# Side-chain replacements in a minibinder against Tae4

The target is the type VI secretion system amidase effector Tae4, from Pseudomonadota.

Target sequence: MKPSFFTLKKKHYSSVQIDGDVLYSEVGYNYEALQQQNAGYVNTCATRMSLALIKSGVSFNGRLTIKSGDWKGKKIETGAKLLADQLSRADVFGRPVIWCDSEKFKTDTSNKRGVVFFWKITGYGGGHIDLIEPSTTGAICHSHCYFSCKEIWFWELN

Starting binder sequence: SRRARNRIMEFVIRYAMYEDVAYFLFRQILKKRGIEKGSPEGERIRQEARRMTREELIRAIREVMS

Structure prediction before any mutation:
């Protein structure tokens, strides 16, 4: 069952407010040590979303086991595309609506809020998963929006 | 090690998301200067990094890690 947007947002660590070392320390890891094992750990968006989803009672598969705290034993998915694939499963969130045009996305979702996944971001080639909601100046993301991308996936939350 | 540092630097420059690149630079500056995370000076450096363009961040990372 999908959590409400505000339940999920309350548990989601924005990159502007909670640093990656604090994030990983909560789940029992040293952020710098992980980066030395695999530089891909520098990117934190999927871990932030995974932890928020876990704290909201959402079940999915992931590659990194939480080592400490109330959520010990739960699994984080550290890859944004892999986490988006997990959410797309019918037994998790189900199929997202997908746009290939960011201006059409903004128009179609101007009064909606939920989980967003930006895929094939210009310059990076990877993805970013975040929360998105309307504001007085347009759509805003909890951490950062990447509207210059090939695809935008969206799961609306109540 | 130098090899690990170089590997991480190269990944960050090419593939890290903007917000994580900014945080990475901030941490490298704190380490080099011996500044405490959470101090007033540390917070100024954090906010400064968040205002930099990706090009500026990359140049600064190469400099601080050289």

All structures and changes in binding described here were computed, and none was measured.

## Variant 1

The binder replacements R14N, M17D and D20L ranked far worse than the starting design, which remained the baseline, or best design so far. No reliable pose emerged. Binder M17 had packed against target Y124 and Y146, while binder D20 had hydrogen-bonded to target T44. Exchanging nonpolar and charged side chains plausibly disturbed both sites.

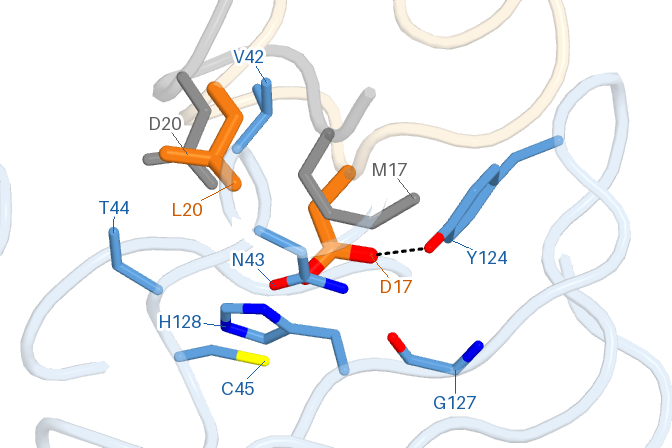
M17D and D20L near target N43, T44 and Y124, with old side chains gray, new ones orange and target residues blue. These views use one predicted model apiece and draw its polar contacts as dashes; a bond that most other predictions lack is treated as absent in the text.

## Variant 2

A16F, R27F and R50I were predicted to impair binding severely, and the binder's placement became uncertain. Its small loop residue A16 had grazed target V42, N43 and Y124, where phenylalanine may not fit. Isoleucine also could not reproduce the arginine's hydrogen bond to the backbone of target V16.

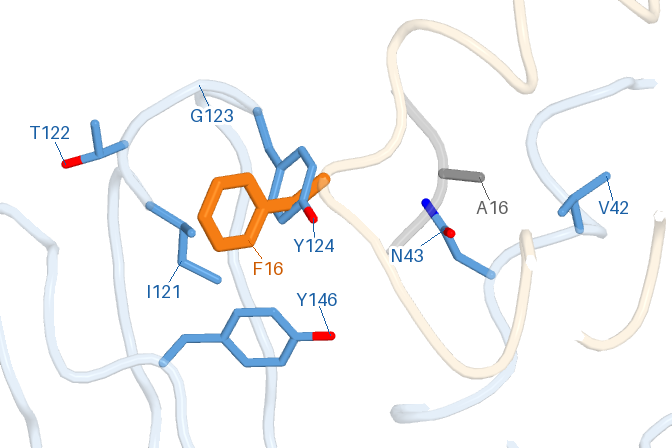
A16F, overlaid on the earlier pose, near target V42, N43 and Y124.

## Variant 3

With Y15K, E19S and K37F, the binder scored far below the baseline and lacked a dependable pose. Its E19 had hydrogen-bonded to target Y146, and its K37 had formed salt bridges with target D19 and D21. Phenylalanine cannot pair with those acids, which may explain part of the loss.

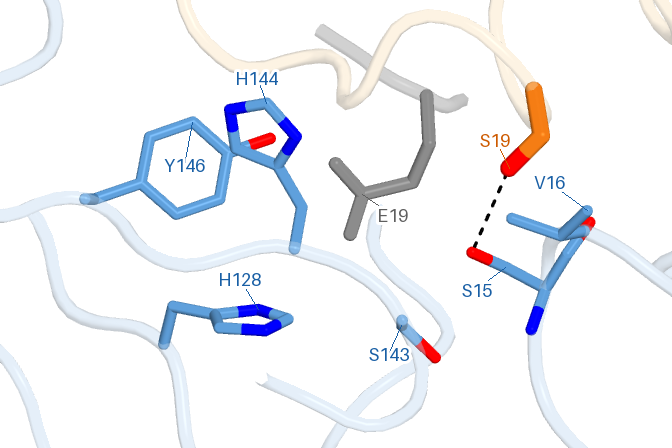
E19S near target S15, H144 and Y146.

## Variant 4

I8V, M17I and E19D ranked better and became the baseline. In the binder's loop, I17 kept the backbone hydrogen bond to target N43 and added packing against C45 and H128, suggesting a snugger fit for the branched side chain. The shorter binder D19 hydrogen-bonded to target S15 instead of Y146. Binder V8 retained target Q35 and exchanged Q36 for A39.

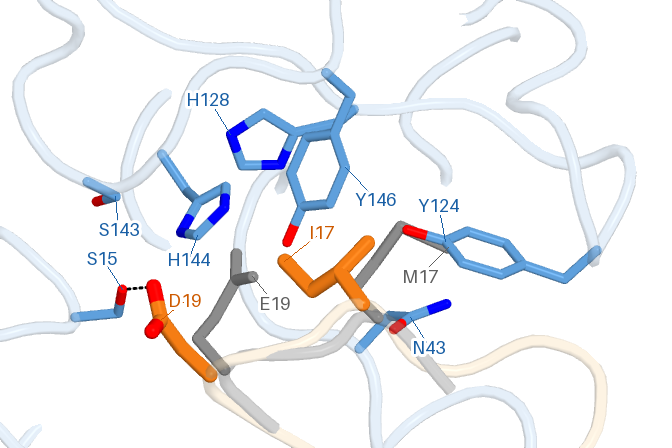
M17I and E19D among target S15, N43, H128 and Y146.

## Variant 5

A4V, R14E and V21T were predicted to improve binding and were carried forward. In the first helix, the larger V4 packed against target Q36, which alanine had only brushed, a possible source of the gain. Binder E14 remained marginal to the interface and T21 made no lasting contact, while binder F11 lost its packing against target V42.

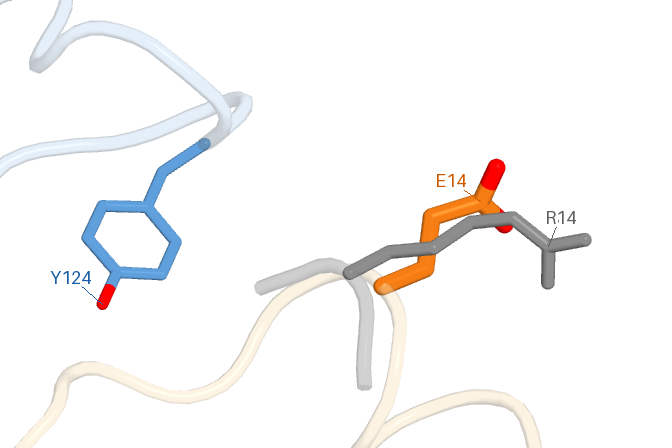
R14E beside target Y124.

## Variant 6

F11A and R46M scored far below this baseline. Binder F11 had covered target A39 and G40, whereas alanine reached only A39. Methionine gave up the salt bridge to target D19. Either loss could have mattered. Binder D19 also lost a hydrogen bond it had by then acquired to target H144.

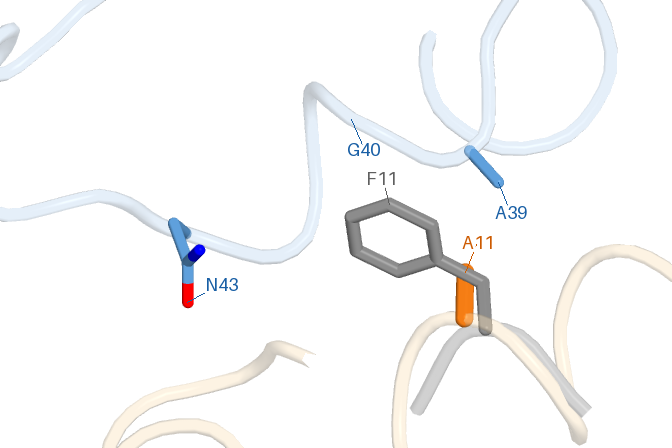
F11A near target A39, G40 and N43.

## Variant 7

Combining I17P, Y18K and D19A ranked far worse. Proline, which has no backbone NH, lost the hydrogen bond to target N43. Lysine abandoned target H144 and Y146, and alanine kept only packing against target S15. The binder shifted, suggesting that this stretch at the start of its second helix helped to position it.

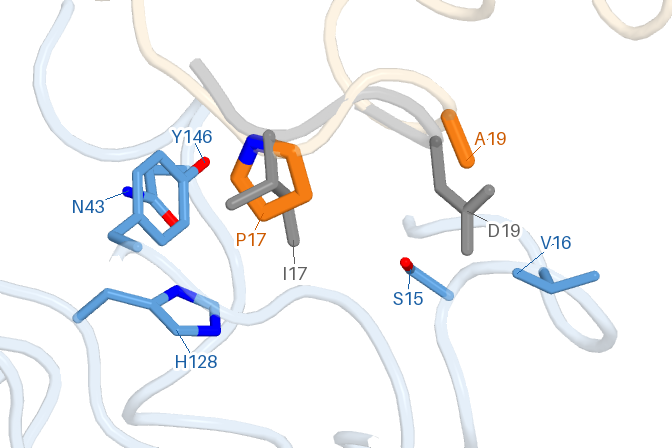
I17P and D19A near target S15, N43 and Y146, with the old binder overlaid on the new pose.

## Variant 8

V12P, D20N and R54P were predicted to impair binding greatly, leaving no trustworthy pose. Binder V12 and R54 had packed against target V42 and Y124, respectively, and prolines may have distorted their helices. Asparagine also removed the charge from binder D20, beside target T44.

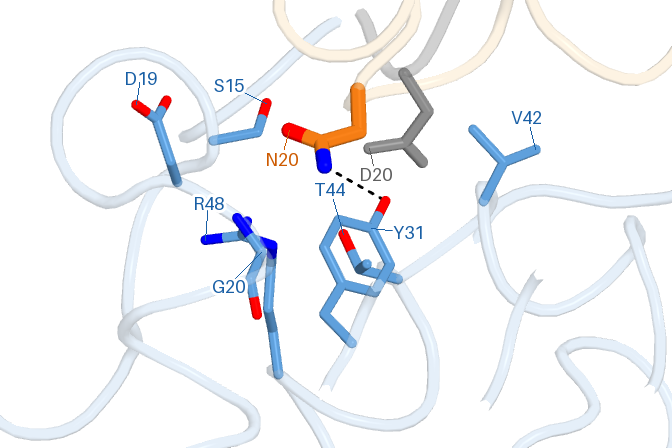
D20N near target Y31, V42, T44 and R48.

## Variant 9

The variant carrying A16V, Y18L and D19Y ranked far worse. Binder Y19 reached target N43, Y124 and H128, but both it and L18 lost target H144. The pose moved, pulling binder V4 and F11 off target Q36, A39 and G40. The new contacts apparently did not compensate.

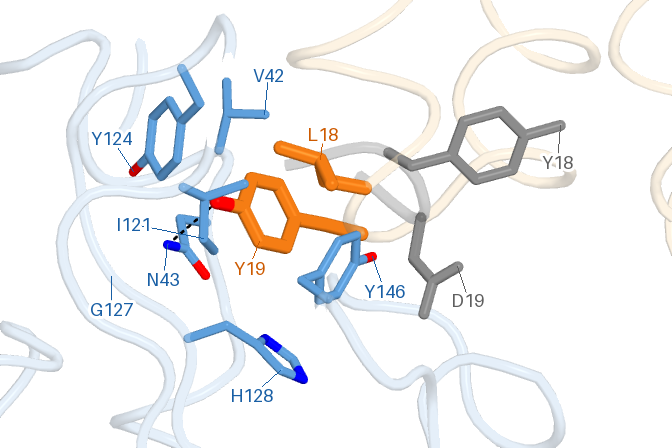
D19Y and Y18L near target N43, Y124, H128 and Y146.

## Variant 10

F11V, D19W and R50W scored far below the baseline, with no convincing placement. Valine offered less surface to target A39 and G40. The two tryptophans may have crowded the region around target S15 and V16, where binder D19 and R50 had rested.

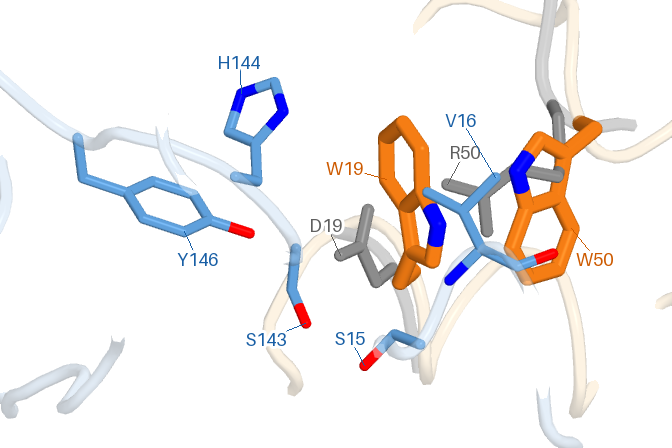
D19W and R50W near target S15, V16 and H144.

## Variant 11

A large impairment of binding was predicted for F11Y with D19R. Tyrosine kept target A39 but lost G40, so even an added hydroxyl may be awkward here. The long, positive arginine still touched target S15 but lost the aspartate's hydrogen bonds to S15 and H144.

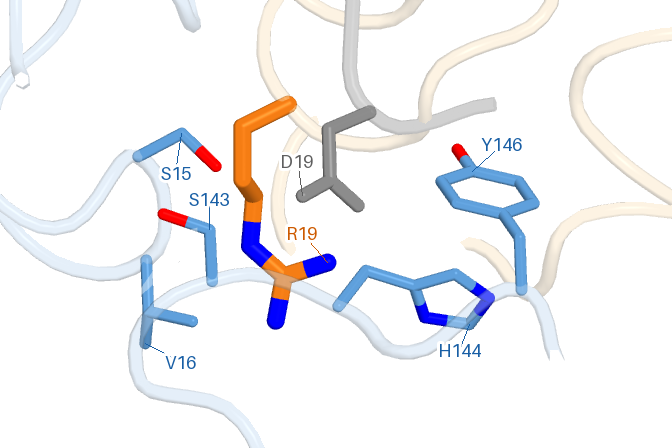
D19R near target S15, H144 and Y146.

## Variant 12

A22V and E36P scored above the baseline and were retained. Neither binder position had a persistent target contact before or after, although binder R50 regained its hydrogen bond to the backbone of target V16. Proline might have stiffened the loop carrying binder K37, but the contacts did not establish a cause.

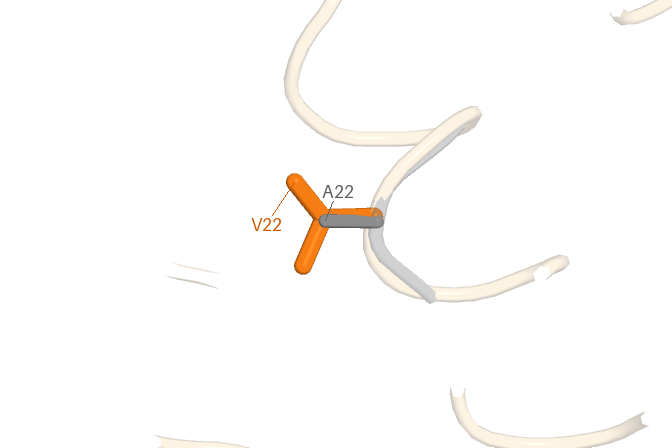
A22V, with no target residue close enough to be drawn.

## Variant 13

E14D, D20L and K31R ranked far worse than the updated baseline. Leucine still packed against target V42 and N43 but could not make the aspartate's hydrogen bonds to T44. Binder R31 did not maintain the salt bridge to target E32. The pose shifted, and binder Y15 and I17 both lost their backbone hydrogen bonds to target N43.

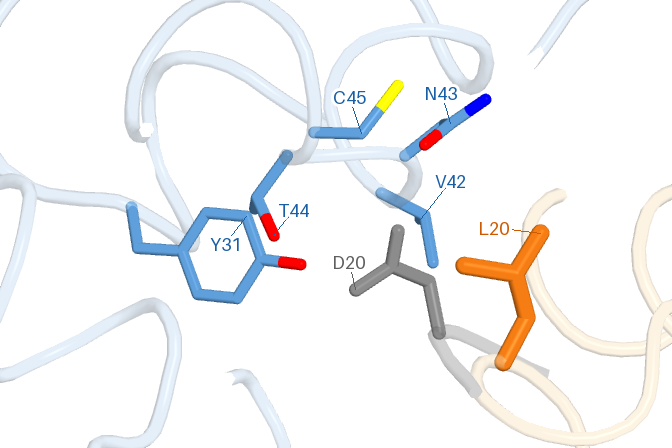
D20L near target V42, N43 and T44.

## Variant 14

E14D with D20E was predicted to impair binding, though less drastically. Glutamate preserved the hydrogen bonds to target T44, and binder position 14 remained peripheral. Binder I17 lost target C45, so the longer acid may have nudged the neighboring loop, although E14D could also have contributed.

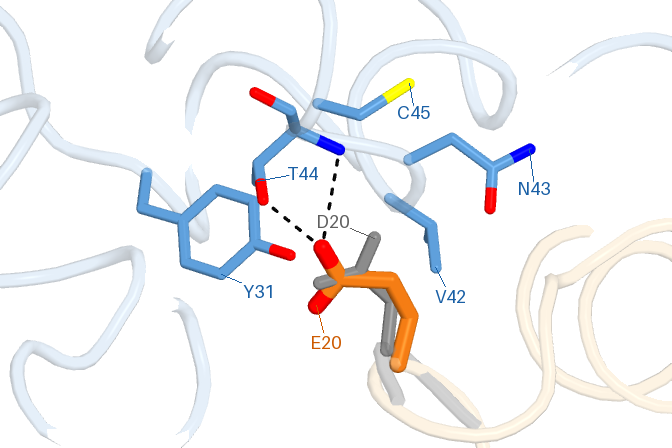
D20E near target V42, T44 and C45.

## Variant 15

Y15H and D19P scored about level with the baseline and were not adopted. Histidine kept the backbone hydrogen bond to target N43, which needs no particular side chain. Proline, often tolerated near the start of a helix, packed against target S15 and H144 without hydrogen-bonding to them. Compact fit may therefore matter more than those bonds at binder position 19.

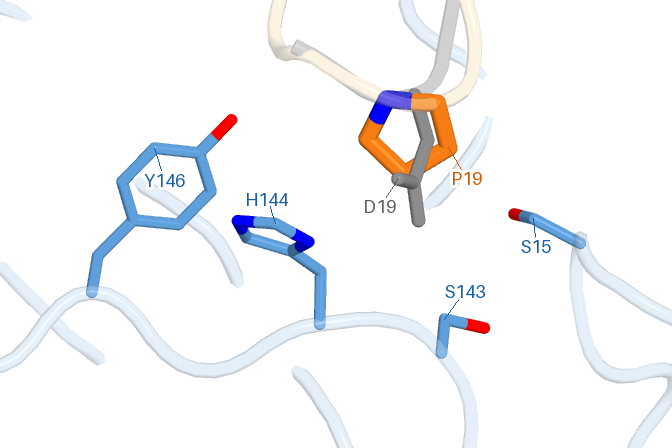
D19P near target S15, H144 and Y146.

## Variant 16

Together, F11E, A16G and F24W ranked far worse. Glutamate lost target G40 and put a charge beside nonpolar A39, while glycine may have loosened the binder's loop, where I17 lost target C45. Binder W24 gained a hydrogen bond to target Q35 and packing against V42, without rescuing the variant.

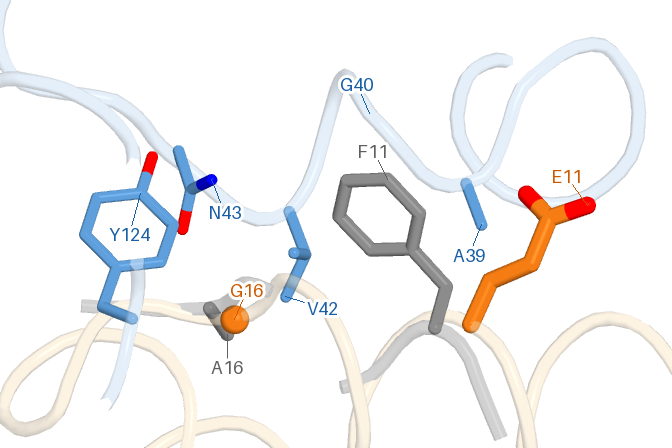
F11E and A16G near target A39, G40, V42 and N43.

## Variant 17

D19T and R27L were predicted to impair binding sharply and yielded no reliable pose. Binder R27 had formed a salt bridge with target E32 in the baseline, which leucine cannot do. Threonine is small, but its branching may have fitted poorly against target S15 and H144.

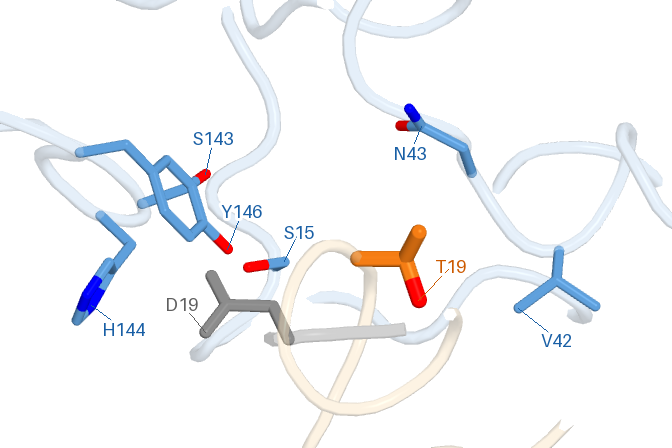
D19T near target S15, H144 and Y146.

## Variant 18

The pair F11M and K37R scored far below the baseline. Binder R37 kept the salt bridges to target D19 and D21 but lost the lysine's packing against D19. Methionine reached target A39 but not G40, suggesting that a flexible nonpolar chain was a poor substitute for the flat ring.

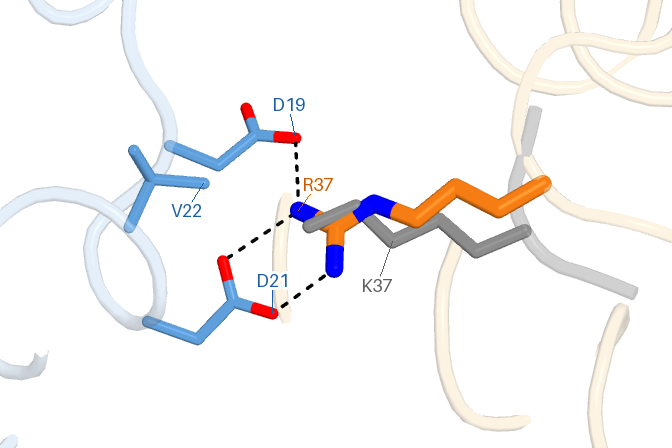
K37R near target D19, D21 and V22.

## Variant 19

R7S, F11Y and F24L ranked far worse, with the pose unresolved. Binder R7 and F24 had only skimmed target A39 and Q35, respectively. Replacing F11 again disturbed the side chain covering target A39 and G40, although its share of the loss could not be separated.

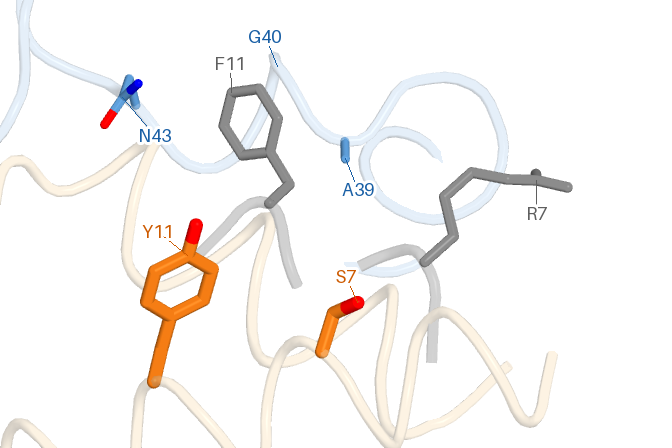
F11Y and R7S, overlaid on the earlier pose, near target A39, G40 and N43.

## What the predictions favor against Tae4

The best design was variant 12, carrying A4V, I8V, R14E, M17I, E19D, V21T, A22V and E36P. It ranked far better than the start and had a confidently modelled interface.

Final binder sequence: SRRVRNRVMEFVIEYAIYDDTVYFLFRQILKKRGIPKGSPEGERIRQEARRMTREELIRAIREVMS

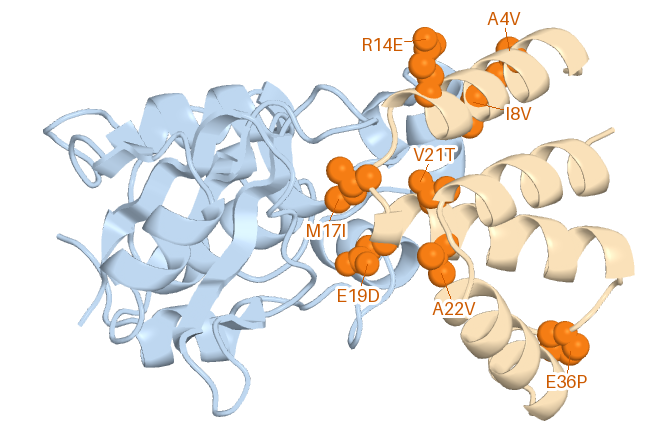
The final complex, with the target pale blue, the binder pale orange and side chains changed from the start as orange spheres.

Because replacements always came in groups, preferences at single positions are inferences. Along the binder's first helix, the predictions favor nonpolar side chains: V4 against target Q36, F11 over A39 and G40, and V12 against V42. Every variant that replaced F11 ranked far worse.

At the center, they favor backbone hydrogen bonds from binder positions 15 and 17 to target N43, a small residue at 16, and isoleucine at 17 against target C45, Y124, H128 and Y146. Binder Y18 supplies a ring against target H144 and Y146. Position 19 suits compact aspartate or possibly proline, though smallness alone did not guarantee a good result. Position 20 suits aspartate, hydrogen-bonded to target T44.

Around this core, the favored design has binder Y23 against target D19 and Y31, and binder R50 bonded to the backbone of target V16. Its positive side chains meet the target's acids: R27 and K31 pair with E32, K37 with D19 and D21, and R46 with D19. The predictions argue against removing these charges, adding bulk at binder positions 16 or 19, or putting proline at 12 or 17.